Engineer: This site on bacterial triosephosphate isomerase mixes nonpolar side chains with acids and lysines, so a binder must cover greasy surface while accommodating charge.

Target: MSKGKKLIIGNWKMNPASLEKALRLAKEISKYSKYSRGKTEIVICPPFVFLSAISKKIKKAKLGAQDVHFETNNTAQTGEISPLMLKNLGVKYVIVGHSERRMLGETNEIVRKKIGACLKHAITPIVCVGESKRDESGNYLSFVRTQLEEIFSSIPKTALPKILIAYEPIWAIGKSAMREATPAESNEMAIFIKKVLSDLYDPKAVGSLRILYGGSVNIKNAGEFMKDGGVDGLLVGRDSLDPDNFKEIIKSVN

Starting minibinder: GYKRPRRPADRRWLRAQLRQAQRALRLAQRMRRDARRRGAPDEEQDRIAFLVRILQLFIAAIRAF

A model of the two together, with the target as the first chain:
Amino acid sequence: MSKGKKLIIGNWKMNPASLEKALRLAKEISKYSKYSRGKTEIVICPPFVFLSAISKKIKKAKLGAQDVHFETNNTAQTGEISPLMLKNLGVKYVIVGHSERRMLGETNEIVRKKIGACLKHAITPIVCVGESKRDESGNYLSFVRTQLEEIFSSIPKTALPKILIAYEPIWAIGKSAMREATPAESNEMAIFIKKVLSDLYDPKAVGSLRILYGGSVNIKNAGEFMKDGGVDGLLVGRDSLDPDNFKEIIKSVN
Amino acid sequence: GYKRPRRPADRRWLRAQLRQAQRALRLAQRMRRDARRRGAPDEEQDRIAFLVRILQLFIAAIRAF
Repeated sequence: MSKGKKLIIGNWKMNPASLEKALRLAKEISKYSKYSRGKTEIVICPPFVFLSAISKKIKKAKLGAQDVHFETNNTAQTGEISPLMLKNLGVKYVIVGHSERRMLGETNEIVRKKIGACLKHAITPIVCVGESKRDESGNYLSFVRTQLEEIFSSIPKTALPKILIAYEPIWAIGKSAMREATPAESNEMAIFIKKVLSDLYDPKAVGSLRILYGGSVNIKNAGEFMKDGGVDGLLVGRDSLDPDNFKEIIKSVN
Repeated sequence: GYKRPRRPADRRWLRAQLRQAQRALRLAQRMRRDARRRGAPDEEQDRIAFLVRILQLFIAAIRAF
């Protein structure tokens, strides 16, 4: 059975610095749908401040957000962005539980609540999980198992087809990384994530689950992760801000 | 004793998971051979050896299911 389209998701993080640059980048990326040949869905996730303007201009690519508040009704939450606000802008995907949010104190309980808020408004949550370090005793596996158990503890199995999981090898992300993760390590964790969720629910419930690789992705390694990484797509950071590089990544998974 | 899932969808899913794990194991075993050939640092070789061990355990767990 087909799991659906492959996914290439650009997480812009705290970039670019101006609306004019954001609109140019969105316009360029919208042209890249032709390289997908209907087999790949292209998503961009700009900062909140650019979502409204981009939503009016974006074509063929889908719009995502980098976060959402877990309250489903608009209430007195200064500074927060509700799922209803995002829905009204045509946002289809929301990144939740990203490692950079967890470094600021976001807990698995908050991530679980954000998943519920996304699902109530028919928004697909991209749920980030992953370990800060690798060891040779299996502690990284136990850590990720605990993340999954806590995040999914009250989520019904009927919701699983509406959720994406992004695996983030946190130890391999950013300037301080000592090495890149390998496709084999991505594949290991994709198998493990599916095993854990199968234990929590059942094999049928996770049969169509899509997993993304969210480590360091660039033009040199994107194809390798799609071929051998056990994943259905990529969550791309820095190279999603370079239109030529993002185009090459999209072409390499075709 | 042999055990099989009762439902066809469970059997198909388990076969797919087994194939994925077997492919991952073959890749990790090639990485291990290449690291040995290069004389890679002990830390790198130990990491790859552990990955191989974990994938073997995943395969065993899938087959016992």

Analyst: Every structure and binding outcome here is computed rather than measured.

Engineer: What does changing the binder's phenylalanine 65 to serine do?

Analyst: Predicted binding is far weaker, so the start remains the working design. The terminal Phe65 rests against target Pro203 and may be an anchor in this sequence, but the variant cannot be placed reliably.

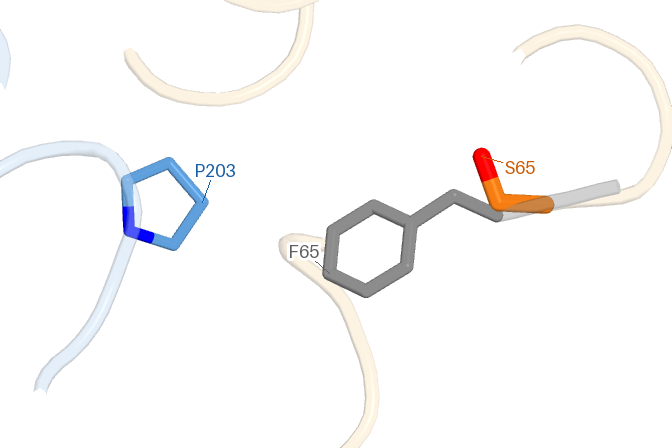
Phenylalanine 65 (gray) to serine (orange), overlaid on the earlier pose, with target Pro203 (blue). These views use one predicted model apiece and draw its polar contacts as dashes; only those that persist from model to model count as bonds in the text.

Engineer: And aspartate 46 to arginine, in the second helix?

Analyst: The predicted effect is positive. Asp46 sits near target Glu136, and arginine turns that likely repulsion into a salt bridge. Binder Gln17 also gains a hydrogen bond to target Lys194. This becomes the working design.

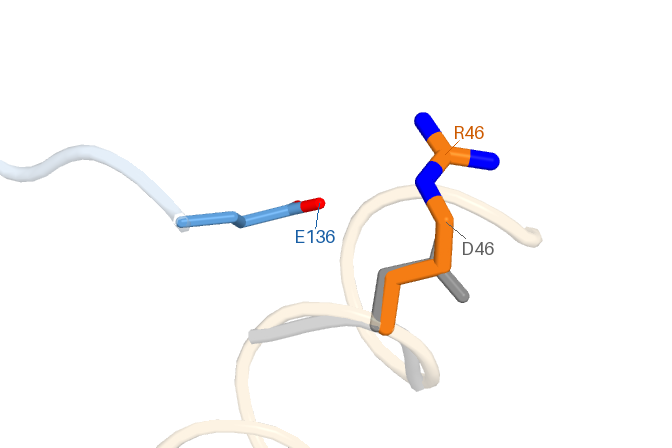
Aspartate 46 to arginine, with target Glu136.

Engineer: What about arginine 6 to leucine with glutamine 17 to leucine?

Analyst: This is expected to be a far stronger binder, and both carry forward. In the first helix, Leu17 gives up that hydrogen bond but lies against target Ile191, Lys194 and Lys195, whose hydrocarbon portions plausibly suit leucine. Leu6, in the opening loop, grazes target Pro203, while binder Ala9 and Asp10 now engage target Lys204. Neither substitution can be credited alone.

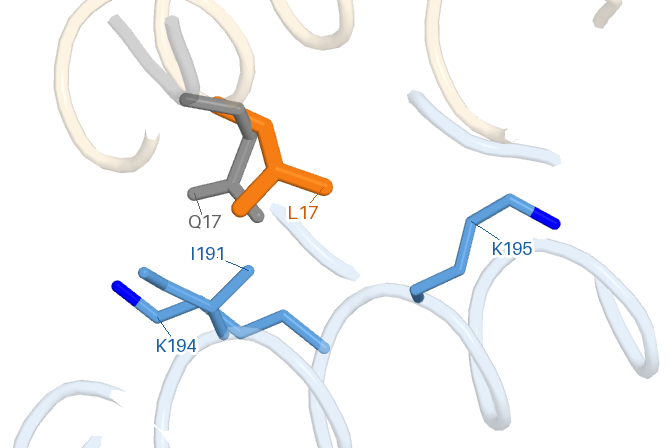
Glutamine 17 to leucine, with target Ile191, Lys194 and Lys195.

Engineer: Does tyrosine 2 to arginine matter?

Analyst: Predicted binding is about the same. Neither side chain holds a steady target contact from this loop position, and Tyr2 stays.

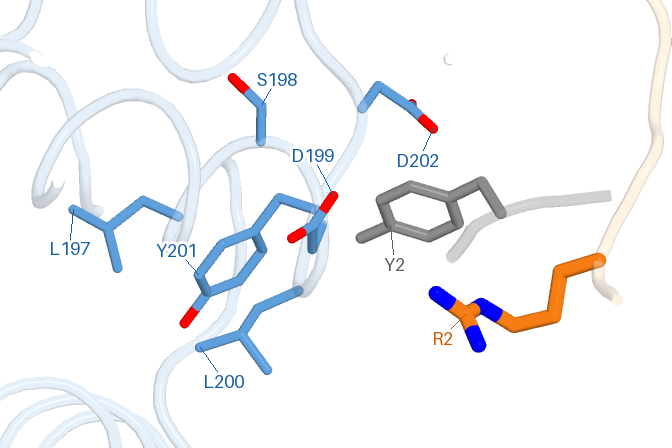
Tyrosine 2 to arginine, with target residues Leu197 through Asp202.

Engineer: How about isoleucine 62 to tyrosine, in the second helix?

Analyst: The predicted effect is negative, so Ile62 stays. Tyrosine keeps the contact with target Lys195 and adds Ile191, but binder Phe65 loses target Ser198 and Pro203, and binder Ala9 loses target Lys204. The larger ring may shift neighbouring packing.

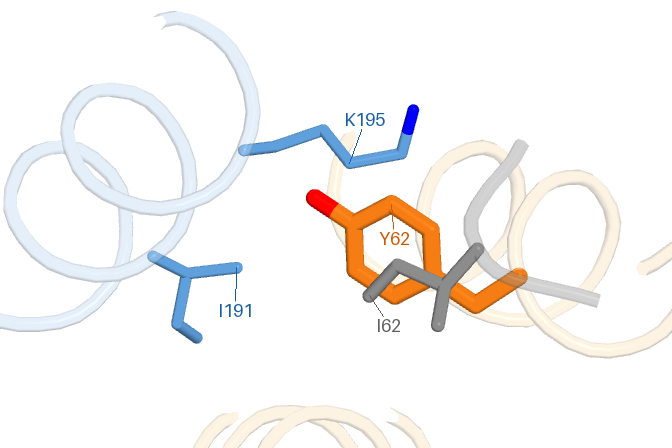
Isoleucine 62 to tyrosine, with target Ile191 and Lys195.

Engineer: Tryptophan 13 to aspartate with glutamine 20 to serine, both in the first helix?

Analyst: Predicted binding is much weaker, and neither is kept. Trp13 covers target Lys194, Pro203, Val206 and Gly207, while Gln20 hydrogen-bonds to target Asn187 and Lys194. The variant binds in a different modelled pose, with Asp13 against target Gly207 and Ser208, and Ser20 just brushing target Ile191. The shorter side chains probably cannot hold the original arrangement.

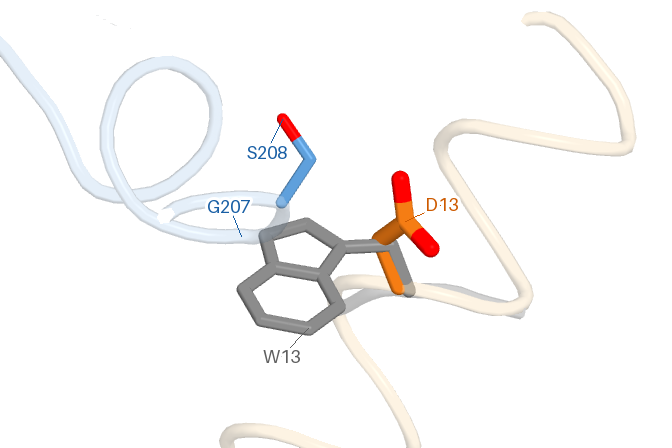
Tryptophan 13 to aspartate, the old binder overlaid on the new pose, with target Gly207 and Ser208.

Engineer: What follows from alanine 21 to glutamate plus leucine 51 to serine?

Analyst: That design is expected to be a far weaker binder and is dropped. Ala21, in the first helix, meets target Ile191, and Leu51, in the second, meets target Ala184 and Glu188. Polar replacements may spoil this packing, though there is no dependable pose to inspect.

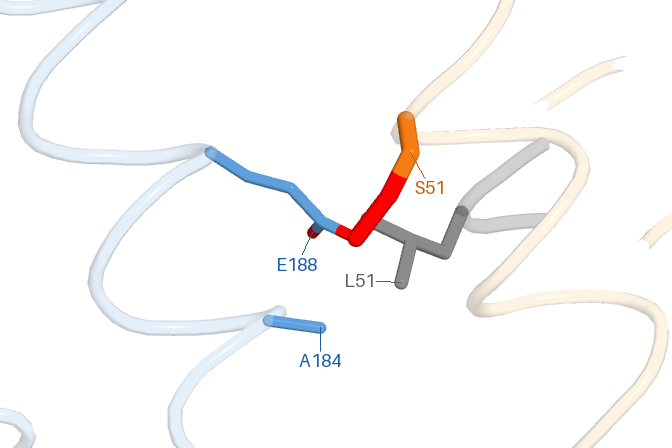
Leucine 51 to serine, with target Ala184 and Glu188.

Engineer: And tyrosine 2 to leucine with alanine 24 to histidine?

Analyst: The predicted effect is strongly negative, so both are discarded. The variant's placement is uncertain. Tyr2 has no stable partner, whereas Ala24, in the first helix, skims target Asn187 and Ile191. Histidine may crowd that spot, but its effect is not isolated.

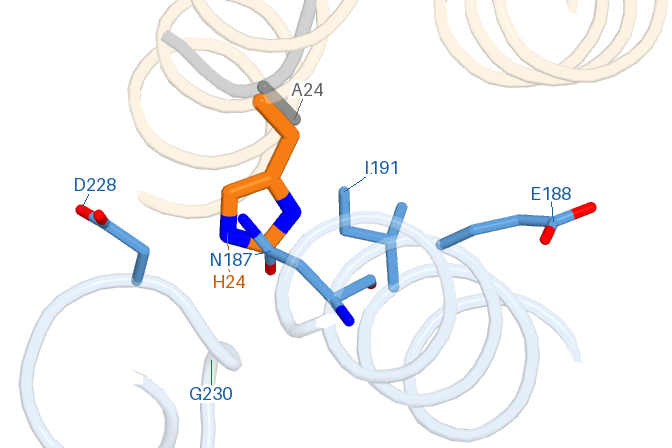
Alanine 24 to histidine, overlaid on the earlier pose, with target Asn187, Glu188 and Ile191.

Engineer: Phenylalanine 50 to valine with phenylalanine 58 to methionine, along the second helix?

Analyst: The predicted effect is neutral, and the working design stands. Val50 keeps target Glu136 but loses Tyr140; Met58 keeps target Glu188, Ile191 and Phe192 but loses Leu141. Neither binder ring seems essential.

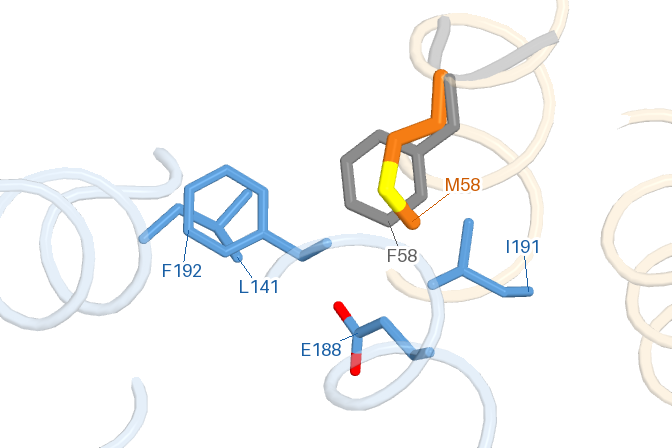
Phenylalanine 58 to methionine, with target Leu141, Glu188, Ile191 and Phe192.

Engineer: What does glutamine 20 to histidine do alone?

Analyst: Predicted binding is far weaker, so Gln20 stays. Its flexible amide bridges target Asn187 and Lys194 while lying against Ile191. A rigid ring probably cannot match that geometry, although the variant yields no trustworthy pose.

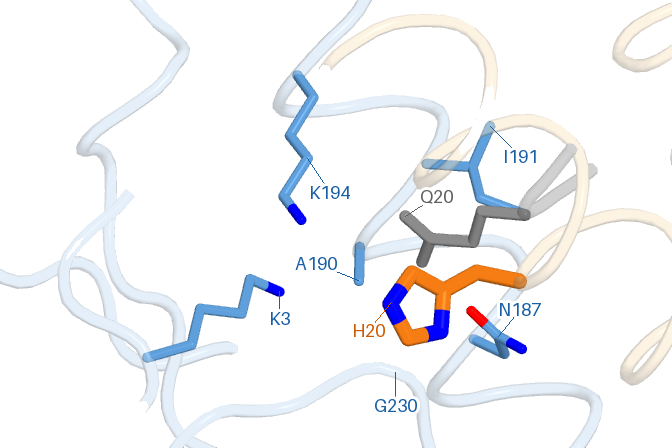
Glutamine 20 to histidine, with target Asn187, Ala190, Ile191 and Lys194.

Engineer: Suppose tyrosine 2 to arginine comes with phenylalanine 50 to arginine?

Analyst: Predicted binding is essentially unchanged, and neither is adopted. Arg2 again finds no lasting partner. Arg50 loses target Tyr140 but forms a salt bridge with target Glu136, perhaps an even trade.

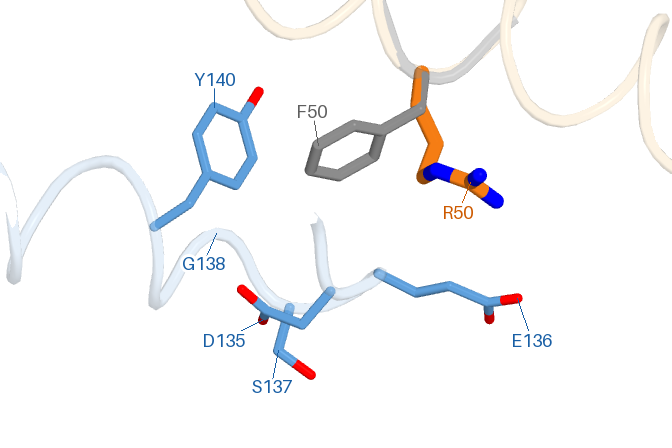
Phenylalanine 50 to arginine, with target Glu136, Ser137 and Tyr140.

Engineer: And alanine 61 to tyrosine, in the second helix?

Analyst: It is expected to be a weaker binder, so Ala61 stays. Alanine hardly reaches target Lys195; tyrosine leans on it and hydrogen-bonds to target Asp199. Other contacts form too, but binder Ala9, Leu14 and Ala21 lose theirs, suggesting that the bulk unseats part of the first helix.

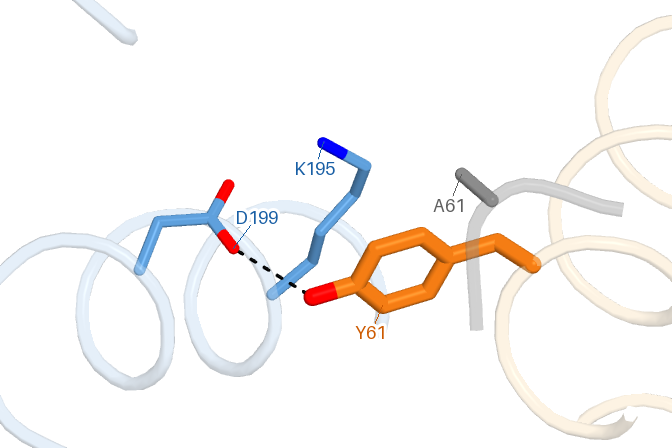
Alanine 61 to tyrosine, with target Lys195 and Asp199.

Engineer: What about phenylalanine 58 to leucine with phenylalanine 65 to serine?

Analyst: Predicted binding is stronger, and both enter the working design. Leu58 keeps target Ile191 and Phe192 while releasing Leu141 and Glu188. Ser65 trades the ring's broad packing for a hydrogen bond to target Lys195, and binder Leu6 settles against target Pro203. Ser65 alone is damaging in the starting design, so its effect appears to depend on the surrounding sequence, and the credit cannot be divided.

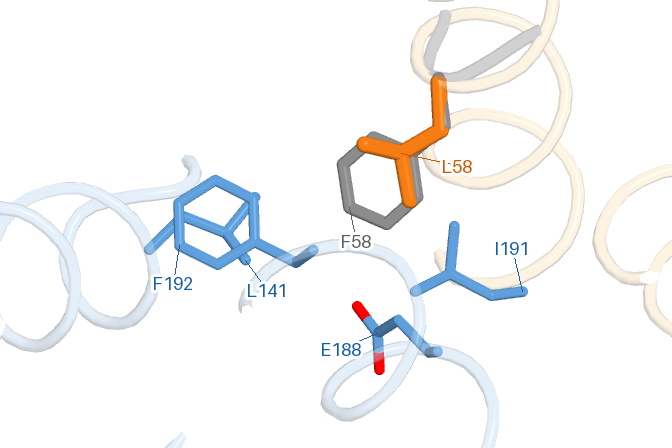
Phenylalanine 58 to leucine, with target Leu141, Glu188, Ile191 and Phe192.

Engineer: Arginine 4 to glutamate together with isoleucine 54 to phenylalanine?

Analyst: The predicted effect is strongly negative, and neither is kept. In the loop, Glu4 removes a positive charge near target Lys157. In the second helix, Phe54 keeps target Leu141 and Glu188 and adds Phe192. Binder Ala9 loses target Lys204, but the contacts do not explain so large a decline.

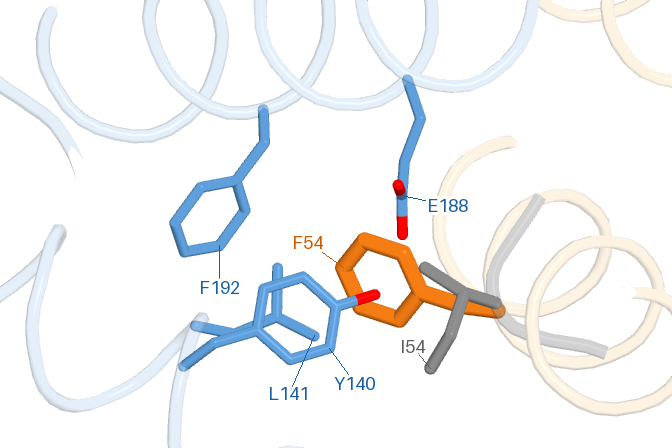
Isoleucine 54 to phenylalanine, with target Tyr140, Leu141, Glu188 and Phe192.

Engineer: How does aspartate 10 to leucine fare with phenylalanine 50 to tryptophan?

Analyst: Predicted binding is weaker, so both are dropped. Trp50 adds a hydrogen bond to target Tyr140, but Leu10, in the first helix, loses aspartate's bond to the backbone of target Lys204. Binder Leu6, Ala9 and Leu17 also shed contacts, and these losses may outweigh the gain.

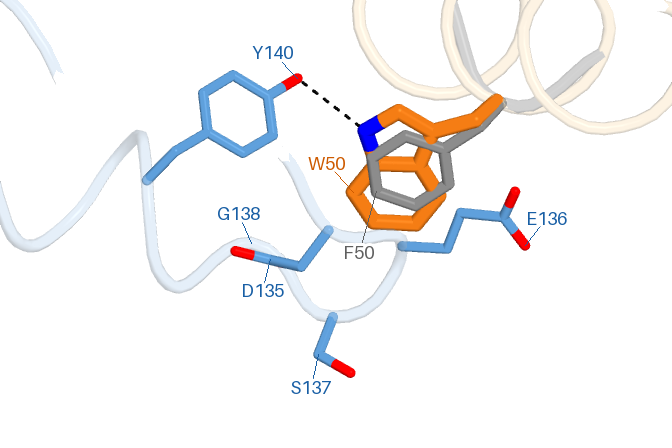
Phenylalanine 50 to tryptophan, with target Glu136, Ser137, Gly138 and Tyr140.

Engineer: And tryptophan 13 to phenylalanine with serine 65 to glutamate?

Analyst: That is expected to be a comparable binder, so the working design stands. Phe13 loses target Lys194 and Ser198 but still covers Pro203, Val206 and Gly207, suggesting that a smaller ring suffices. Glu65 forms a salt bridge with target Lys195, possibly offset by nearby target Asp199.

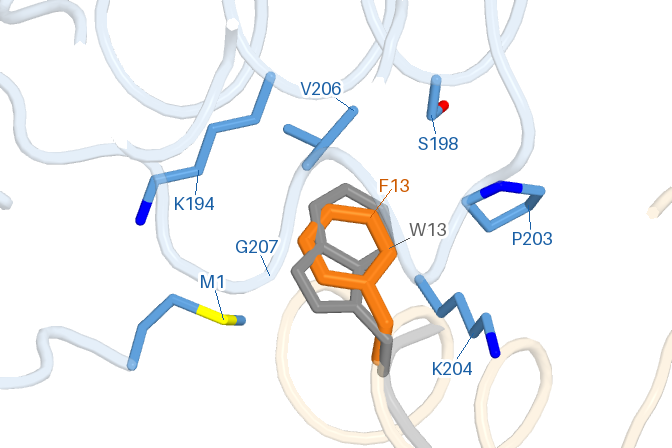
Tryptophan 13 to phenylalanine, with target Lys194, Ser198, Pro203, Val206 and Gly207.

Engineer: Which design ranks highest overall?

Analyst: The one carrying Leu6, Leu17, Arg46, Leu58 and Ser65, whose predicted binding is far stronger than the start's.

Its sequence: GYKRPLRPADRRWLRALLRQAQRALRLAQRMRRDARRRGAPDEEQRRIAFLVRILQLLIAAIRAS

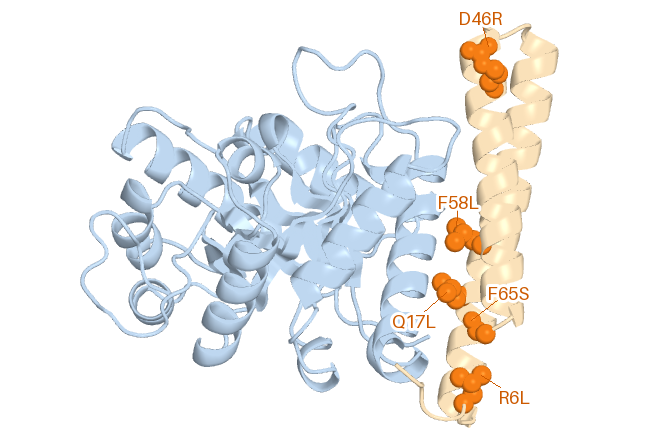
The final complex, target pale blue and binder pale orange, with side chains that differ from the start as orange spheres.

Engineer: So what does this target want from a binder?

Analyst: The predictions favor nonpolar packing around target Ile191, flanked by well-matched polar groups. Single substitutions support glutamine at binder position 20, bridging target Asn187 and Lys194, and arginine at 46, facing target Glu136. Paired substitutions suggest, less firmly, an aromatic ring at 13, aspartate at 10, alanines at 21 and 24, and aliphatic side chains at 17, 51, 54 and 58. Positions 2 and 50 look tolerant, while 65 depends on context. The predictions disfavor an acid at 46, histidine at 20 and tyrosine at 61 or 62, where new local contacts come with lost packing elsewhere.